Designing a minibinder against an Alicyclobacillus selenoprotein W-related protein

The binder covers one face of a helix on this selenoprotein W-related protein, along with neighbouring strand and loop residues. The surface mixes nonpolar side chains with charged and polar groups, and the 92-residue binder meets it with its first and fourth helices.

Target sequence: MADGVSLRIEYCTSCGFLSVAMRVAEELLNRYRSGIAKLVFVPHFGDGSFDVYLDDECIFSKHEQGRFPERMEICEILEPYIRLI

Starting binder: SSEDDDEKFRYLREMMETVINQMAKEMADNGDSDKAEKLRDDALERFREALDGYREGTLDREEFLKEGEKLAEKYGNEDLETFARILLKLAD

Predicted complex (target, then binder):
Amino acid sequence: MADGVSLRIEYCTSCGFLSVAMRVAEELLNRYRSGIAKLVFVPHFGDGSFDVYLDDECIFSKHEQGRFPERMEICEILEPYIRLI
Amino acid sequence: SSEDDDEKFRYLREMMETVINQMAKEMADNGDSDKAEKLRDDALERFREALDGYREGTLDREEFLKEGEKLAEKYGNEDLETFARILLKLAD
Repeated sequence: MADGVSLRIEYCTSCGFLSVAMRVAEELLNRYRSGIAKLVFVPHFGDGSFDVYLDDECIFSKHEQGRFPERMEICEILEPYIRLI
Repeated sequence: SSEDDDEKFRYLREMMETVINQMAKEMADNGDSDKAEKLRDDALERFREALDGYREGTLDREEFLKEGEKLAEKYGNEDLETFARILLKLAD
């Protein structure tokens, strides 16, 4: 906790969104290897969700944005938060 | 410290089990229940052994990644190889 951010990706696994969750996770780990203390995958079923949480705050929601995150978009959102830690 | 390592590897094992079960469920939902069950059992065993070996120093980074590559080829699911890379980055 004190040594980095905690990330949680909640996604509709029955919709086939696990691959997108994996892509986002790898992008984050490639860029912020030491700044990510924890990464959690939480499956959903049948609800079309894809949401990313930083320390329990939702920083991206497919429902709100109407799309999946763009390449490196979550990294760009996280950058000011990683600097503060 | 060994307590911090114990906690980290328990977290990695739990995450691995969650993700592998989800991959298998997705495959079963697409109509290949027999292959899904084999993937689940095989990947759980192989990743558990790989995590244990990496922690103990009996398996290095390249060998760890190779396990993910073998599983991805066997089951036609590239996410298994990606997941091996994710696990390794978190284990480091």

All structures here are computed, and every effect on binding is a judgement drawn from the predicted interface, not a measurement. Replacements always refer to the binder, and each candidate is built on and compared with the best design so far.

Candidate 1. The T18I variant is predicted to lose affinity for the target. In the binder's first helix, T18 only grazes target F41, whereas isoleucine rests against target P43. A new nonpolar contact would ordinarily seem helpful, so the contacts do not explain the loss. Threonine stays.

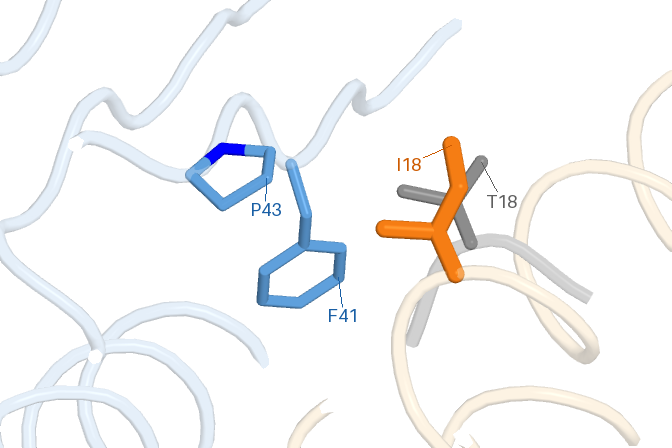
T18I beside target F41 and P43, with the old side chain gray, the new one orange and target residues blue. Dashes in these pictures mark polar contacts in a single prediction; some don't hold up in repeat predictions, and the text doesn't count them.

Candidate 2. If we introduce M27I+L44T, we can expect about the same binding. These positions, in the first and second helices, make no lasting contact with the target before or after, which probably explains the indifference. Neither replacement is kept.

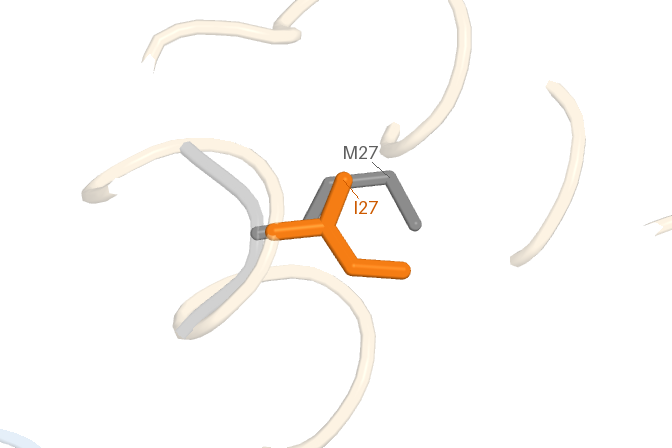
M27I, with no target residue near enough to draw.

Candidate 3. Modelled with the target, F83E appears to be a much weaker binder. F83, in the fourth helix, lies against target M22, but the variant cannot be placed reliably, so its contacts are unknown. Burying a charge against methionine is a plausible cost, and phenylalanine stays.

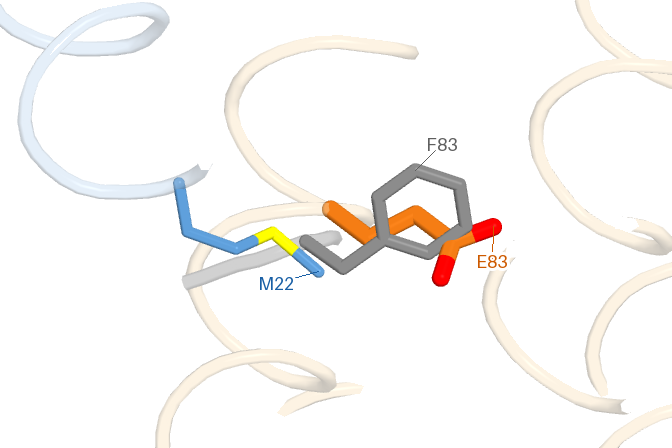
F83E near target M22, with the variant laid onto the earlier design's pose.

Candidate 4. In this binder, R85F+I86V is predicted to impair binding severely. In the fourth helix, R85 forms a salt bridge with target E26; phenylalanine touches target E26, L29 and N30 but has no charge to offer. The smaller V86 keeps target L29 while losing M22 and E26. Either loss could matter, and both replacements are dropped.

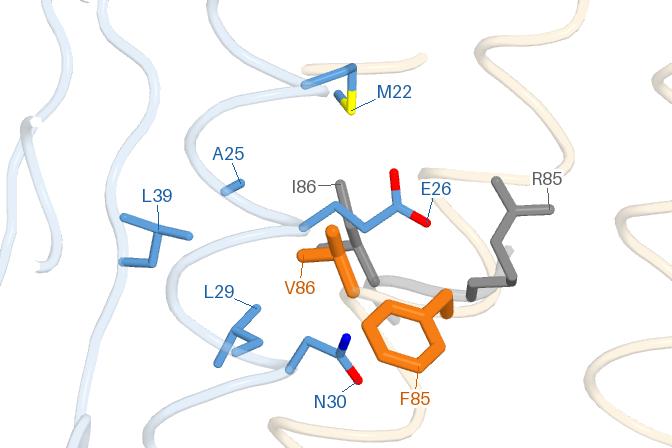
R85F+I86V among target M22, A25, E26, L29, N30 and L39.

Candidate 5. D79Q is expected to lose a great deal of affinity. In the fourth helix, D79 touches and hydrogen-bonds to target S19. Glutamine is longer and uncharged, though still able to hydrogen-bond. With no trustworthy placement for the variant, the cause remains open, and aspartate stays.

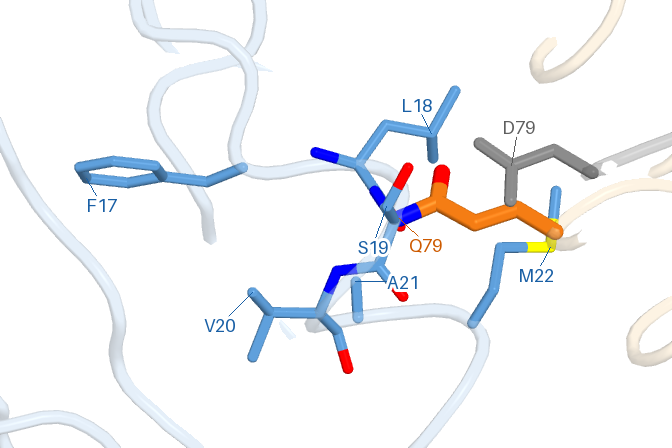
D79Q near target L18, S19 and M22, with the variant laid onto the earlier design's pose.

Candidate 6. With K89E, we see looser binding in the prediction. Late in the fourth helix, K89 lies against target L29 and N30 and hydrogen-bonds to N30. Glutamate keeps L29 but exchanges N30 for a salt bridge with target R33. That exposed charge pair apparently does not repay the loss, so lysine stays.

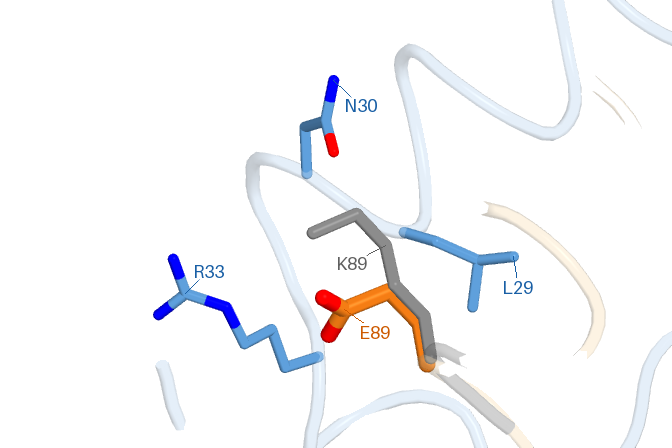
K89E beside target L29, N30 and R33.

Candidate 7. The modelled R85L variant looks like a far weaker binder. Leucine only brushes target N30, the salt bridge to target E26 disappears, and binder I86 also loses touch with that glutamate. This lone replacement suggests that arginine anchors the fourth helix, and that its loss may suffice to explain candidate 4. R85 stays.

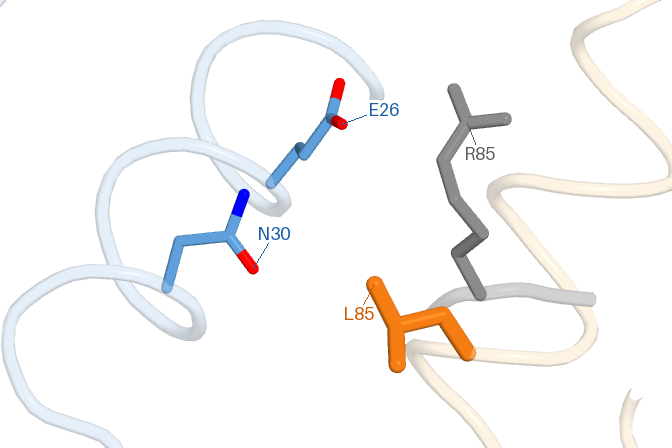
R85L near target E26 and N30.

Candidate 8. Introducing E26K+R85K sharply impairs predicted binding. The binder's own E26, in the first helix, rests on target G16, while R85 pairs with target E26. No reliable arrangement emerges for the variant. The charge reversal at 26 could be responsible, as could lysine's shorter reach at 85, and both are discarded.

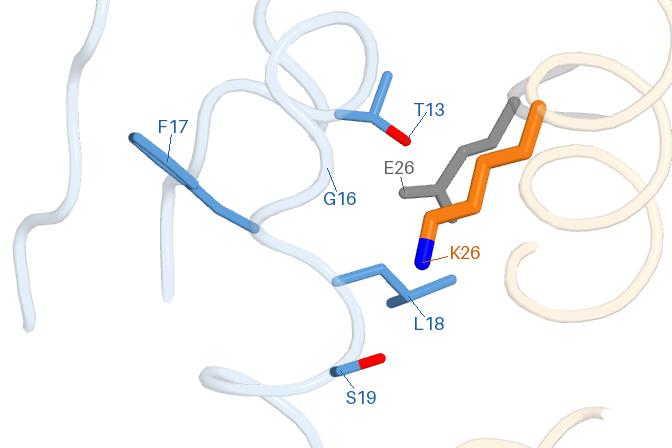
E26K near target T13, G16 and L18, with the variant laid onto the earlier design's pose.

Candidate 9. M23L is predicted to keep roughly the affinity of the best design so far. In the first helix, M23 touches target L18 and M22, while leucine reaches only L18. Nonpolar contact with L18 may be enough here, but with no gain the replacement is not kept.

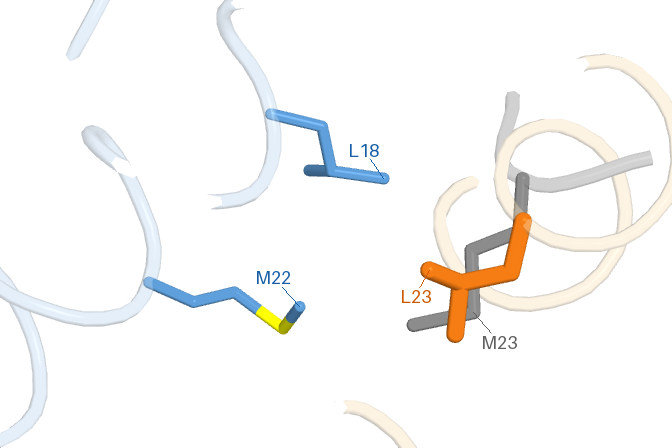
M23L beside target L18 and M22.

Candidate 10. If we introduce L90I, computed binding holds steady. Both side chains sit against target L29 at the end of the fourth helix. They share size and nonpolar character, and the different branching seems to matter little. Leucine stays.

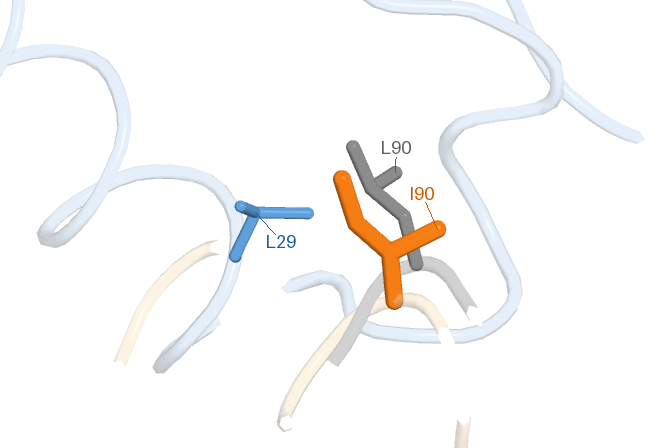
L90I beside target L29.

Candidate 11. In the model, E26S seems little different as a binder. Binder E26 rests on target G16, whereas serine just skims target T13. Neither the length nor the charge of glutamate appears essential in this design, though it is retained.

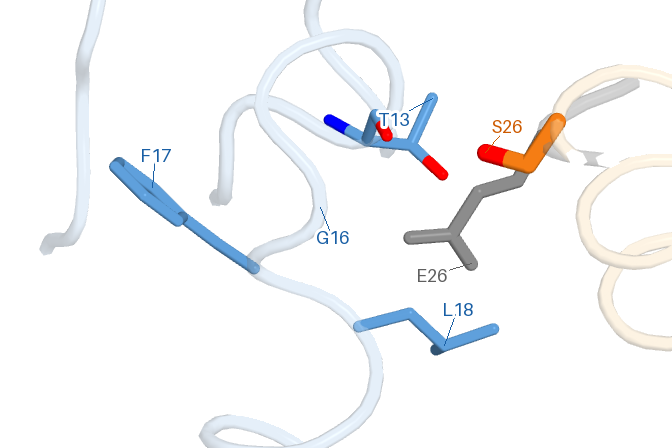
E26S near target T13, G16, F17 and L18.

Candidate 12. In this binder, T82R improves predicted binding. T82, in the fourth helix, touches target M22 and E26. Arginine keeps both, reaches target R23 and adds a salt bridge to target E26. Its long stem can cover the methionine while its tip meets the acid, a likely source of the gain. This becomes the best design so far.

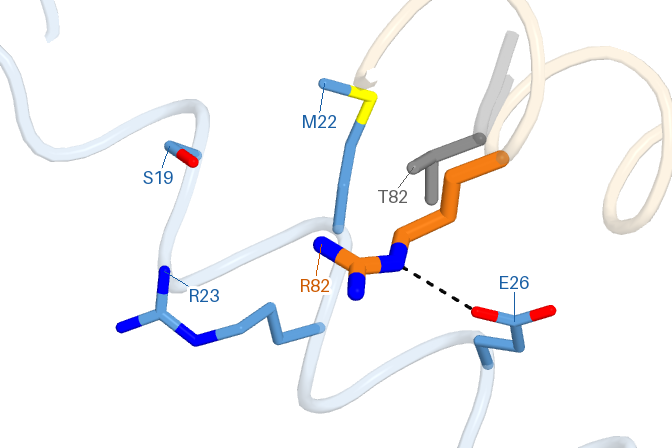
T82R among target S19, M22, R23 and E26.

Candidate 13. Q22S is expected to gain affinity. In the first helix, Q22 hydrogen-bonds to target Y11 and touches target Y11 and P43. Serine gives up P43, keeps Y11, and hydrogen-bonds to target T13 through both side chain and backbone. Elsewhere, binder T18 meets target P43, and binder K89 regains its hydrogen bond to target N30. The smaller residue may let the helix settle closer. Q22S is carried forward with T82R.

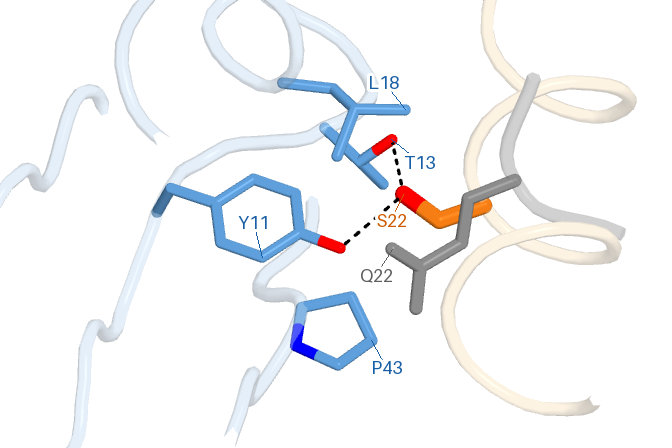
Q22S among target Y11, T13, L18 and P43.

Candidate 14. With M15Q+F83L, the prediction shows tighter binding. In the first helix, M15 lies against target F41; glutamine instead touches target V40 and hydrogen-bonds to the F41 backbone. L83 preserves the nonpolar contact with target M22. Binder T18, V19 and S22 pick up target F41, M22 and L18 respectively, although S22 loses its side-chain hydrogen bond to target T13. Polar pairing with the strand and a snugger fit could both help, so neither replacement gets sole credit. Both are carried forward.

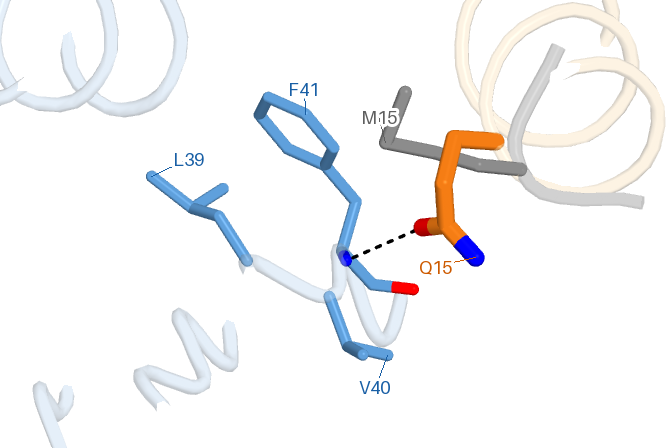
M15Q beside target L39, V40 and F41.

Candidate 15. Modelled in the complex, D79W seems about as strong a binder as the best design so far. Tryptophan loses the hydrogen bond to target S19, keeps touching S19 and M22, and reaches target R23. Binder R82 loses target M22 and R23, and R85 loses its salt bridge. The broad ring may offset these losses. Neither the S19 bond nor the R85 bridge is therefore indispensable in this design, and candidate 5 remains unexplained. D79 stays.

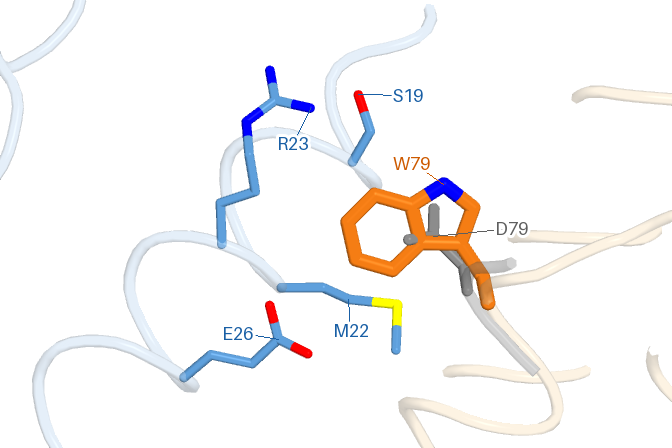
D79W among target S19, M22, R23 and E26.

Candidate 16. Introducing Q15W+E26S impairs computed binding. Tryptophan contacts target M22, L39 and F41 but gives up glutamine's hydrogen bond to the strand. Binder E26 by now touches target T13 and G16 and hydrogen-bonds to T13 and the L18 backbone; serine bonds only to the T13 backbone, while binder K25 gains contact with T13. Because glutamate does more here than in candidate 11, either replacement could be costly. Neither is kept.

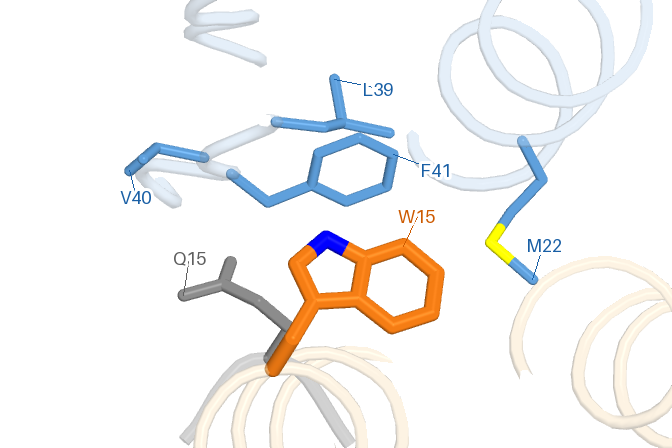
Q15W among target M22, L39, V40 and F41.

The best design overall is candidate 14, carrying M15Q+Q22S+T82R+F83L. It is predicted to bind far better than the starting design, with a confidently modelled interface.

Final binder: SSEDDDEKFRYLREQMETVINSMAKEMADNGDSDKAEKLRDDALERFREALDGYREGTLDREEFLKEGEKLAEKYGNEDLERLARILLKLAD

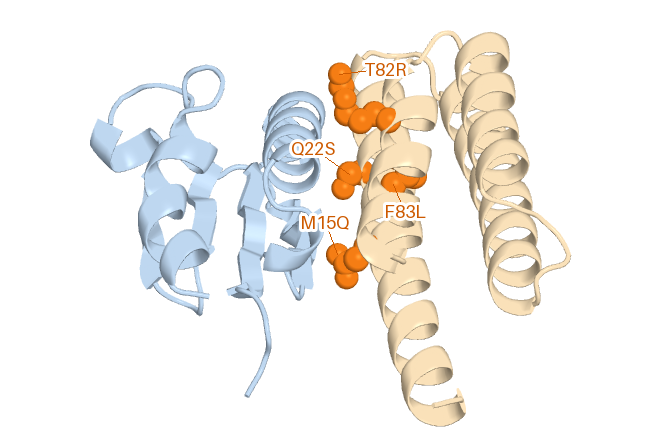
The final complex, with the target pale blue, the binder pale orange and side chains that differ from the start as orange spheres.

Against this target, the predictions favor nonpolar cover for the helix and polar partners around it. Binder V19, M23, L83, I86 and L90 cover target L18, M22 and L29, with leucine tolerated at 23 and isoleucine at 90. Arginines at binder positions 82 and 85 pair with target E26, and K89 hydrogen-bonds to target N30. The favored first helix has threonine at 18, a small serine at 22 beside target Y11 and T13, and hydrogen bonds from binder Y11 and Q15 to the target strand's backbone, although Q15 is supported only together with L83.

The predictions argue against glutamate at binder positions 83 or 89, a nonpolar side chain at 85, isoleucine at 18, and glutamine at 79, where aspartate and tryptophan both serve. They also disfavor the pairs E26K+R85K and Q15W+E26S, without showing which member is responsible.